# Shaping a minibinder to a basic patch on ribosomal protein uL18

A protein surface rich in arginine and lysine invites an acidic partner, but charge alone does not specify a fit: long, flexible side chains must be met at the right distance, and the polar groups between them need replacements for the water they lose. That was the problem facing a 66-residue helical minibinder against large ribosomal subunit protein uL18.

Target: MNRLPFRRRREGKTDYRKRLALLKSGRPRVVVRKSNKNIRVQFAVYDVTGDKIVTSAIGSELKKYGWDYSLSNTPAAYLTGLLAGKKALKKGIKEGVLDIGLYTPRKGARIFAALKGVVDAGIEVPYGEEIVPSEDRLYGKHISEEVAEKVEEIKGKIEEEYE

Starting binder: QYENLSREELRRRFERAYALYRDVLLSDFGPNLSKEALFELIFKNEDAREDFFETVEDADEEAARQ

A model of the two together, with the target as the first chain:
């Protein structure tokens, strides 16, 4: 279940100090998690019984828009964040704070590609612009022109579906 | 952060990563790429090189959990 048993059950999946600060903000948390096979973006709010997930998107949902590539590369992360952000807007969520748990924040990492997708959807999230990947990298131009064209196509489909 | 690697140093890291994680790498960059085409892509393109190393780091972490 947890990545490292050393953290013990009583600490859970995240650093309690970071979690407490995020909860004190009072804003929904934008929870980003990744693996080699998928990306998940969730909007969570505090509830007395634990976190309540208001909405979410997972990379495999991109298949229904025609995404035939990796579900966990940089463009997939961007599109998943975009989808999650659009879902969140539809539910009345207009802002949030990023929660990457125990991931080390590295400049240009694909968790920040997902964040950029959430922001491009219209959700207000504080972030440093220097930490997100370049637009060319978000669209997968470094992979191929075909991938970049598909990213634009799917972004358009998502935007049409949600306004 | 890998922009200073020589072609030789990158080749060594690439050979290790390809031997371990070929399928993941081809999924990320194109399932029909030859090994050498993938190497040339990551050597010539800084964005591809950064994605390559992130994929390798993630794969190493996932393998360590198992």
């Amino acid at each position: 279940m947890n990545r490292l048993p050393f953290r013990r059950r009583r600490e859970g999946k995240t650093d309690y100090r970071k979690r407490l600060a995020l909860l004190k903000s009072g804003r929904p948390r934008v929870v980003v998690r990744k693996s080699n096979k998928n990306i998940r973006v969730q909007f969570a709010v505090y509830d007395v019984t634990g976190d309540k997930i208001v909405t979410s998107a997972i990379g495999s949902e991109l298949k229904k828009y025609g995404w035939d590539y990796s579900l966990s590369n940089t463009p997939a992360a961007y599109l998943t964040g975009l989808l999650a952000g659009k879902k969140a807007l539809k539910k009345g969520i207009k802002e949030g704070v990023l929660d990457i748990g125990l991931y080390t924040p590295r400049k240009g990492a694909r968790i920040f590609a997902a964040l950029k997708g959430v922001v491009d959807a219209g959700i207000e999230v504080p972030y440093g612009e220097e930490i997100v990947p370049s637009e060319d990298r978000l669209y997968g131009k470094h992979i191929s022109e075909e991938v970049a064209e598909k990213v634009e196509e799917i972004k358009g489909k998502i935007e049409e579906e949600y306004e | 952060q890998y922009e200073n690697l020589s072609r030789e140093e990158l080749r060594r890291r690439f050979e290790r990563a390809y031997a371990l994680y070929r399928d993941v790498l081809l999924s990320d960059f194109g399932p029909n790429l030859s090994k050498e085409a993938l190497f040339e892509l990551i050597f010539k393109n800084e964005d591809a090189r950064e994605d390559f190393f992130e994929t390798v780091e993630d794969a190493d972490e996932e393998a360590a959990r198992q």

All structures here were computed, and every effect on binding was a judgement from a prediction model's scoring of the interface, never a measurement.

The starting binder presented mainly helix 3 to the target's Lys34, Asn36, Thr74, Arg106, Arg110, Arg137 and His142, while helix 1 reached target Ser70 and Asn73. Each trial was compared with the reference, the best design up to that point. Mutations always refer to the binder.

## Trial 1: Asp28Ala + Glu50Met + Glu61Asp

This variant was inferior by the score and could not be docked with confidence. On helix 1, Asp28 had hydrogen-bonded to target Ser70 and Asn73 and formed a salt bridge with Arg110. Losing its carboxylate seemed the likeliest cause, since Glu50 and Glu61 on helix 3 had made little contact, but no mutation was isolated.

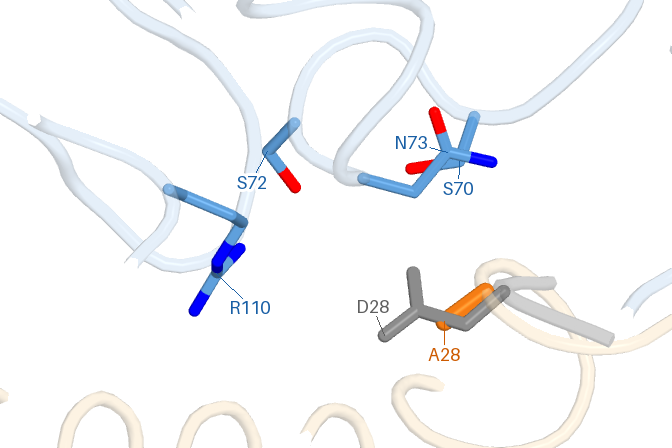
Asp28Ala near target Ser70, Asn73 and Arg110, with the old side chain gray, the new one orange and target residues blue. Each close-up shows one of several predicted models, with close polar atoms joined by dashes; the text goes by what most predictions agree on, which may be fewer bonds.

## Trial 2: Leu41Ile + Arg65Leu

The pair underperformed in silico, with no reliable pose. Leu41 on helix 2 had only grazed target His142, and Arg65 on helix 3 had no steady partner, so the contacts did not explain the loss.

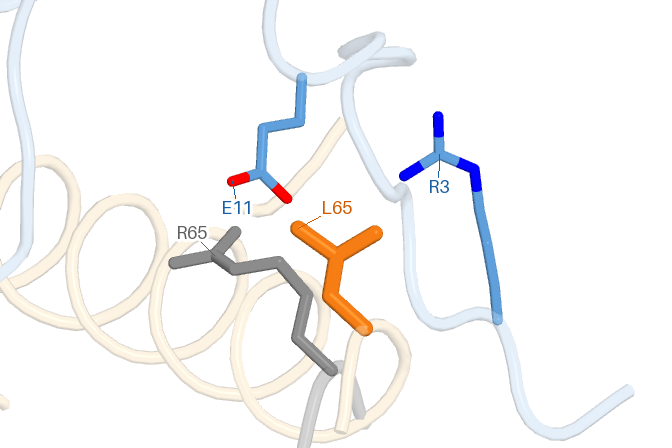
Arg65Leu with target Arg3 and Glu11.

## Trial 3: Asp51Glu

Asp51Glu came out far ahead in the prediction and became the reference. On helix 3, Asp51 had already hydrogen-bonded to target Thr74 and His142 and paired with Arg137. Glutamate kept these bonds, reached the Thr74 backbone, packed against that residue and added a salt bridge to Arg110. The extra methylene apparently set the same charge deeper among its partners. Nearby, binder Asp47 gained a hydrogen bond to target Ser134 but lay close to the like charge of Asp136.

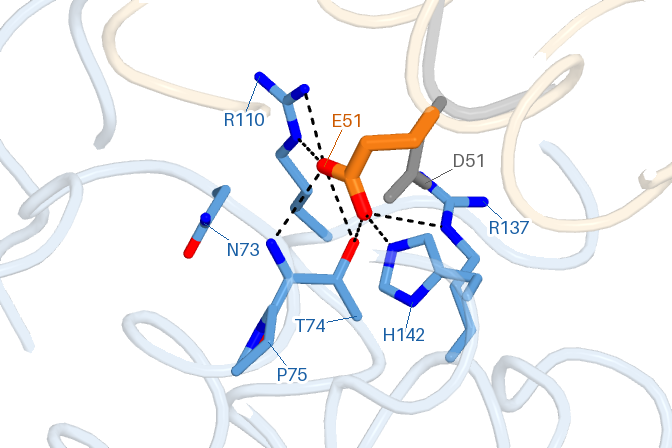
Asp51Glu among target Thr74, Arg110, Arg137 and His142.

## Trial 4: Asp28Phe + Asp47Leu + Thr55Gln

These mutations underperformed badly in silico, leaving the pose uncertain. Hydrophobic side chains could not reproduce the bonds from Asp28 to target Ser70 or from Asp47 to Ser134, and Thr55 on helix 3 had been hydrogen-bonded to Arg110. Any of the three changes could have contributed.

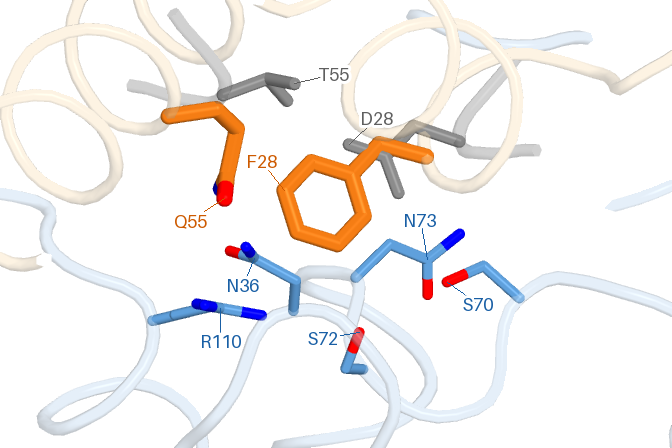
Asp28Phe and Thr55Gln near target Ser70, Asn73 and Arg110.

## Trial 5: Asp28Asn + Glu57Tyr

This pair was superior by the score and was carried forward. Asn28 retained the contacts with target Ser70 and Asn73 without the Arg110 salt bridge. On helix 3, Tyr57 traded a salt bridge for packing against target Arg106, a suitable partner for an aromatic ring. Binder Val24 also settled against Asn36, while Glu51 lost its bonds to Arg110 and Glu54 its bridge to Lys34. Neither mutation could be credited alone, but those salt bridges appeared dispensable.

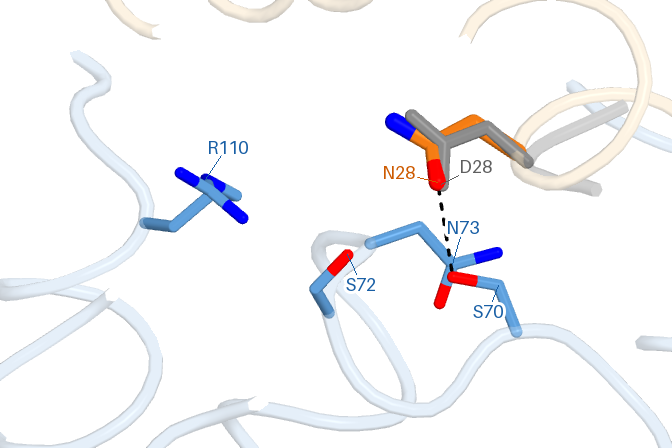
Asp28Asn beside target Ser70, Asn73 and Arg110.

## Trial 6: Leu20Lys + Asp47Asn + Asp58Gly

The trio outperformed the reference in silico and replaced it. Asn47 kept the hydrogen bond to target Ser134 and the packing on Arg137 and His142, while removing the charge beside Asp136, plausibly relieving repulsion. Gly58 on helix 3 surrendered salt bridges to Lys34 and Arg110, though binder Glu61 gained one to Arg106. Position 20 on helix 1 had no steady contact before or after. The individual contributions remained unresolved.

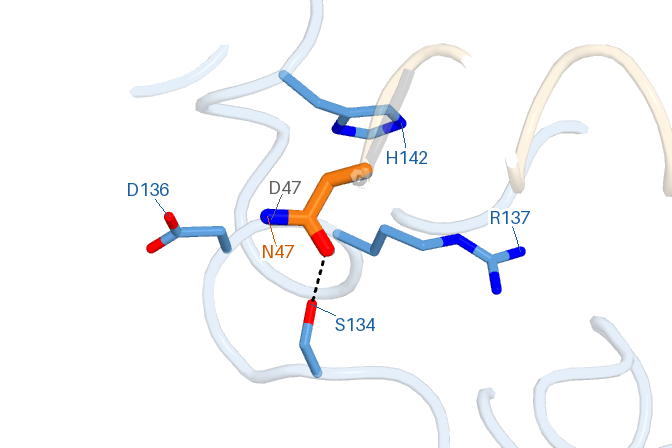
Asp47Asn near target Ser134, Asp136, Arg137 and His142.

## Trial 7: Glu51Thr + Glu54Asp + Glu62Asp

The prediction put this variant far behind and found no dependable pose. All three helix 3 side chains were shortened, and Thr51 also lost its charge. Besides the Glu51 network, this endangered the salt bridge from Glu54 to target Arg106 and the hydrogen bonds from Glu62 to Asn36. Insufficient reach was a reasonable inference.

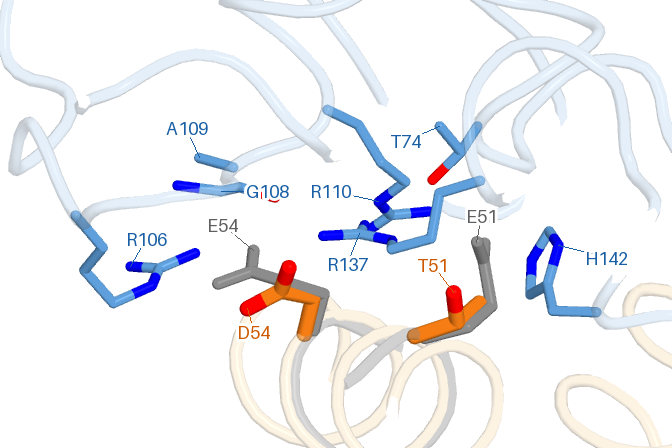
Glu51Thr and Glu54Asp, laid onto the earlier pose, near target Thr74, Arg106, Arg110 and Arg137.

## Trial 8: Glu54Arg

Glu54Arg alone was far inferior by the score, and its placement was uncertain. Glu54 had paired with target Arg106, packed against Gly108 and Ala109, and made a backbone hydrogen bond with Arg110. A bulky cation between those arginines probably turned attraction into repulsion.

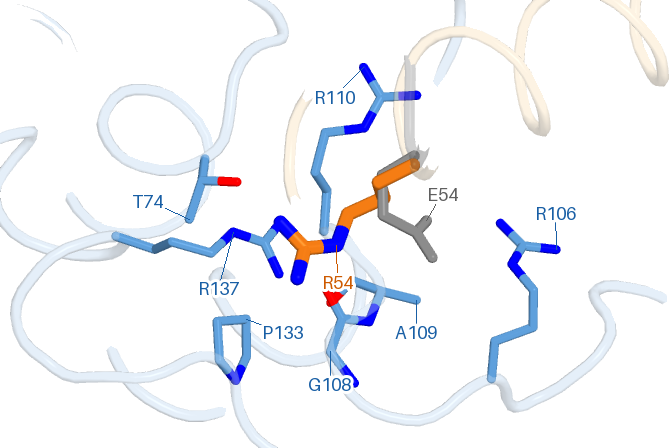
Glu54Arg, laid onto the earlier pose, near target Arg106, Ala109 and Arg110.

## Trial 9: Glu51Lys + Glu54Lys

The double mutation fell far behind in the prediction, without a convincing pose. The glutamates had paired with target Arg137 and Arg106, respectively, so lysines would presumably have been repelled at both sites.

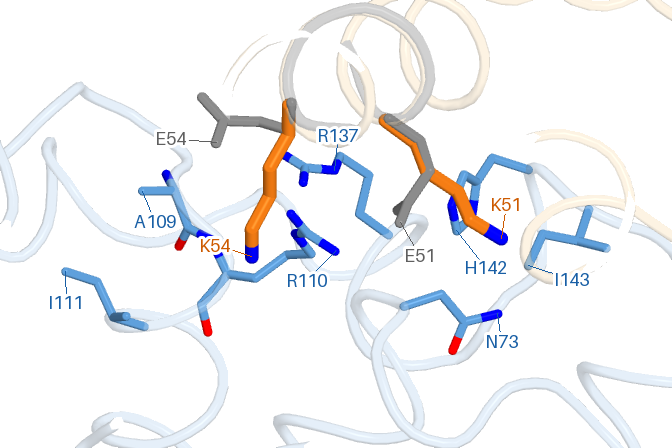
Glu51Lys and Glu54Lys, laid onto the earlier pose, near target Arg110, Arg137 and His142.

## Trial 10: Glu50Pro + Thr55Ala

In silico, this pair underperformed by a wide margin. Pro50 still packed against target Arg137 but lost the salt bridge Glu50 had by then acquired, and proline may have strained helix 3. Ala55, like the reference's threonine, only brushed Arg110. Binder Asn28 also lost its bond to Ser70.

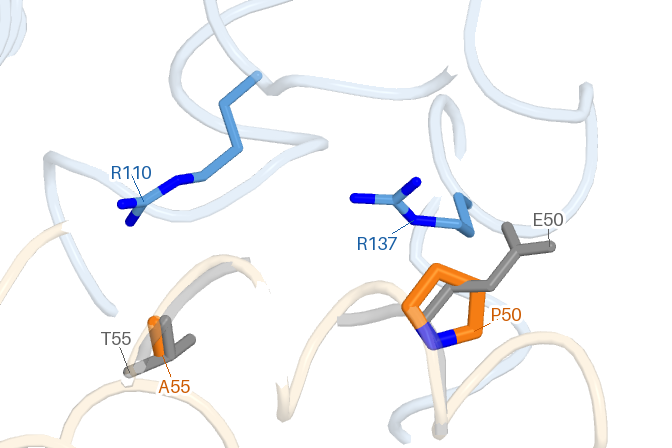
Glu50Pro and Thr55Ala with target Arg110 and Arg137.

## Trial 11: Glu51Asp + Thr55Leu

The combination was markedly inferior by the score and yielded no trustworthy pose. Asp51 gave up the length that had reached the target's Thr74 backbone, while Leu55 added hydrophobic bulk beside Arg110. This trial could not separate the two.

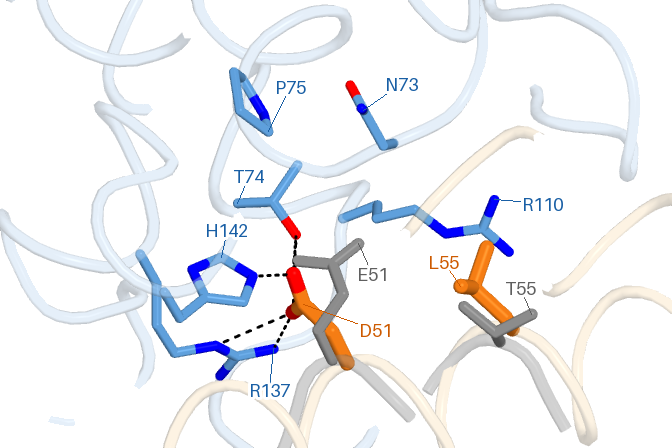
Glu51Asp and Thr55Leu near target Thr74, Arg110, Arg137 and His142.

## Trial 12: Asn28Gly

Asn28Gly came out behind in the prediction. Glycine preserved the backbone hydrogen bond with target Asn73, but lost the packing there and the bond to Ser70. This suggested that the small polar side chain contributed in its own right, consistent with the earlier alanine and phenylalanine variants.

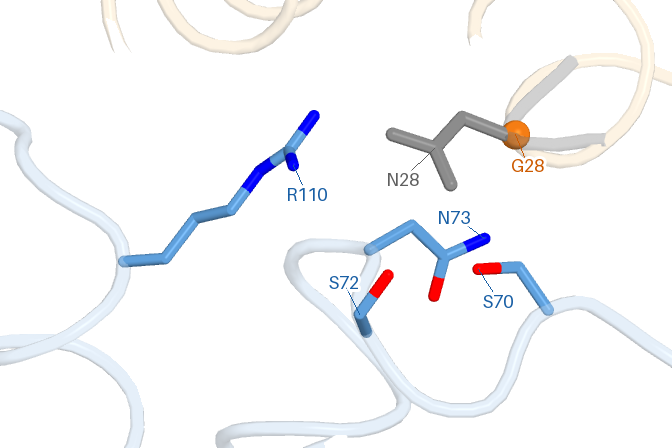
Asn28Gly beside target Ser70 and Asn73.

## Trial 13: Thr55Leu

On its own, Thr55Leu underperformed severely in silico. Both side chains made only glancing contact with target Arg110, but the surroundings changed. Binder Asn28 lost its contacts with Asn73 and Glu51 its packing on Thr74, while Asn47 gained a bond to Asp136 and Glu54 packed against Arg110. Leucine may have shifted how the binder sat.

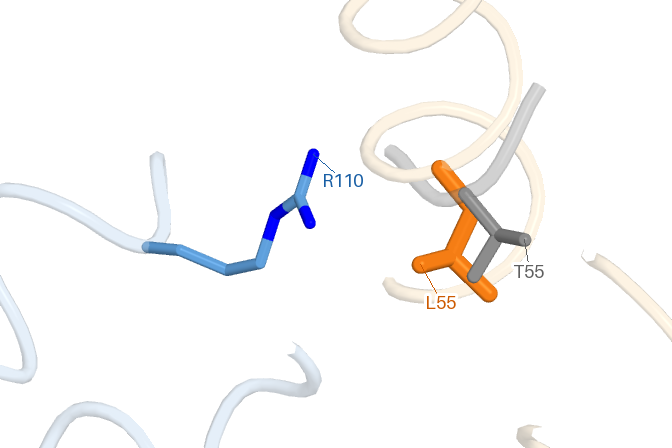
Thr55Leu beside target Arg110.

## Trial 14: Leu41Lys + Gly58Tyr + Ala59Gly

The score rated this trio far inferior. Lys41 gained a hydrogen bond to the target's Ile143 backbone, and Tyr58 bonded to the Lys34 backbone and packed against Lys34 and Tyr103. Gly59 lost alanine's light touch on Asn36 and may have loosened helix 3. Meanwhile, Glu51 stopped packing on Thr74 and Glu54 moved from Gly108 toward Arg110, so the peripheral gains perhaps came at the centre's expense.

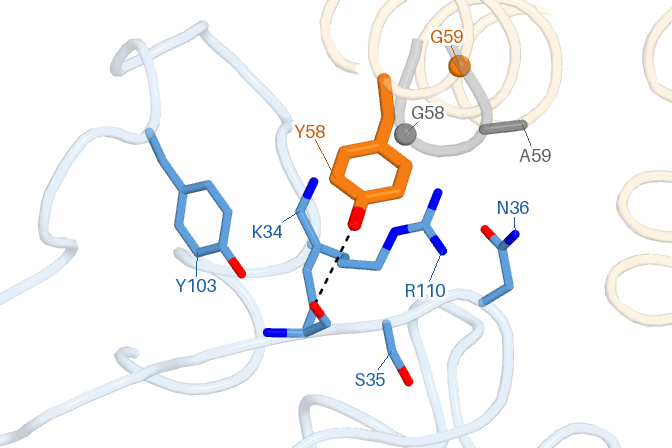
Gly58Tyr and Ala59Gly near target Lys34, Asn36 and Tyr103.

## Trial 15: Asn45Gln + Ala48Asn

This pair finished far behind in the prediction. Gln45, in a loop, and Asn48, on helix 3, both packed against target His142, which their predecessors had scarcely reached, and Asn48 bonded to its backbone. However, Glu51 again lost its Thr74 packing, and Glu54 exchanged Arg106 for Arg110. The added bulk may have displaced the helix.

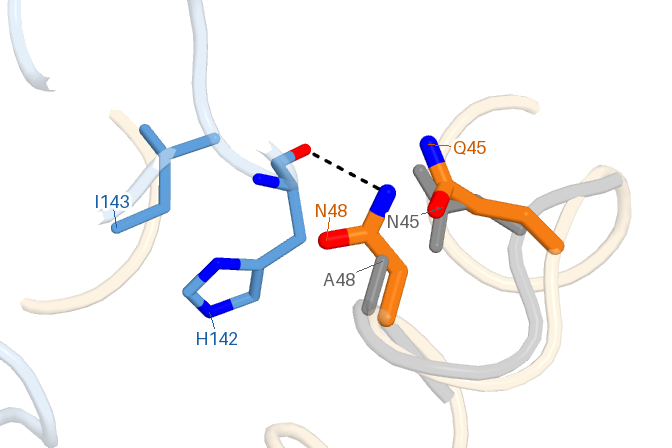
Ala48Asn and Asn45Gln beside target His142 and Ile143.

## Trial 16: Glu51Lys + Thr55Lys + Ala59Ser

These mutations were heavily inferior by the score, and no pose was secure. Lys51 replaced the acid paired with target Arg137, and Lys55 put another cation near Arg110. Repulsion was a likely cause, while the role of Ser59, near Asn36, was unknown.

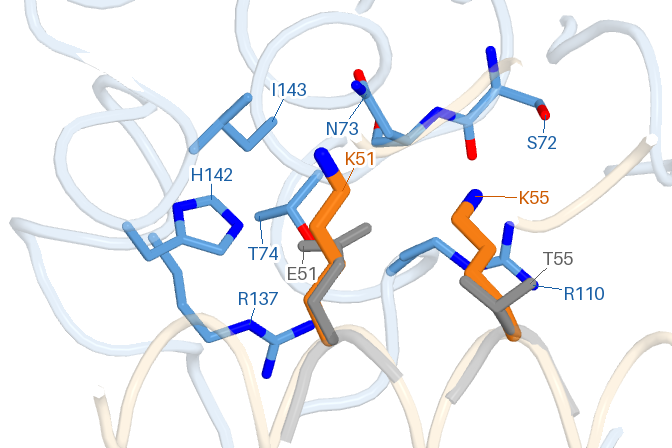
Glu51Lys and Thr55Lys, laid onto the earlier pose, near target Thr74, Arg110, Arg137 and His142.

## Trial 17: Ala59Ser + Glu62Gln

The variant underperformed in silico. Ser59 gained a hydrogen bond to target Asn36. Gln62 packed against Ser35 and Asn36 and kept the bond to the Asn36 backbone, but lost the one to its side chain. Binder Glu54 also lost its packing on Gly108. The serine's new bond apparently did not compensate.

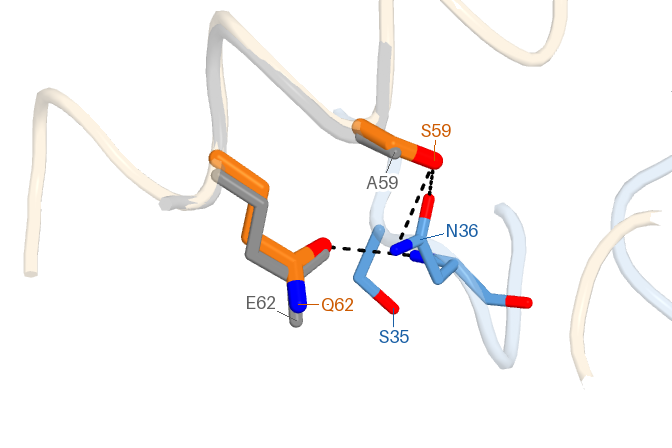
Glu62Gln and Ala59Ser beside target Ser35 and Asn36.

## Trial 18: Glu51Asp + Tyr57Glu

Restoring these two starting residues left the design far behind in the prediction. Glu57 regained its salt bridge with target Arg106, but binder Glu54 lost its own. Asp51 retained bonds to Thr74, His142 and Arg137, yet no longer reached the Thr74 backbone or packed there. Given trial 3, the shorter side chain probably accounted for much of the loss.

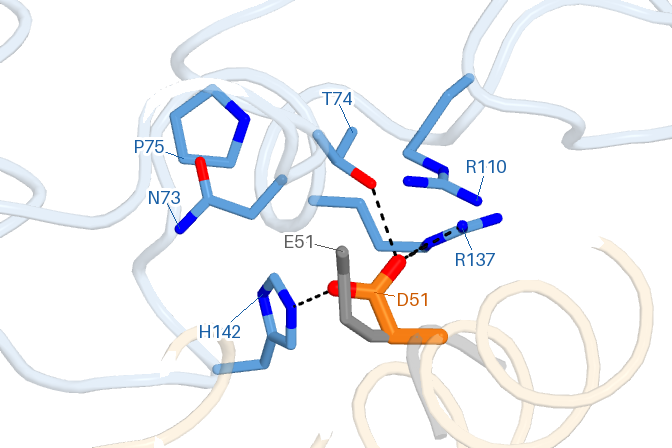
Glu51Asp among target Thr74, Arg110, Arg137 and His142.

## The final design

The best design came from trial 6 and carried Leu20Lys + Asp28Asn + Asp47Asn + Glu51Glu's defining change, Asp51Glu, together with Glu57Tyr + Asp58Gly. It was far superior to the start by the score, with a confidently predicted interface.

Final binder: QYENLSREELRRRFERAYAKYRDVLLSNFGPNLSKEALFELIFKNENAREEFFETVYGADEEAARQ

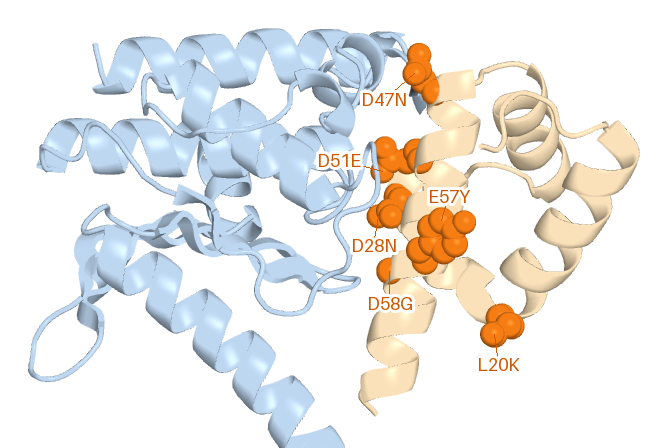
The final complex, with the target pale blue, the binder pale orange and side chains that differ from the start as orange spheres.

## What this target wants from a binder

The predictions favored well-placed acids on helix 3. The clearest preference was glutamate at binder position 51, long enough to engage the target's Thr74 backbone along with His142 and Arg137. Glu54 served the Arg106 to Arg110 stretch, supported by Glu50 against Arg137, Glu61 against Lys34 and Arg106, and Glu62 against Asn36.

Around those acids, the favored design used neutral side chains: Asn28 for target Ser70 and Asn73, Asn47 for Ser134 beside acidic Asp136, Tyr57 against Arg106, and Val24 against Asn36. The asparagines and tyrosine arrived in combinations, so their individual value was less certain.

The predictions argued against positive charge at 51 or 54, a shorter residue at 51, glycine at 28 and leucine at 55. More tentatively, they disfavored proline at 50 and added bulk at 45, 48 or 58. New peripheral contacts did not improve predicted binding when they came with a loss of Glu51's packing against target Thr74.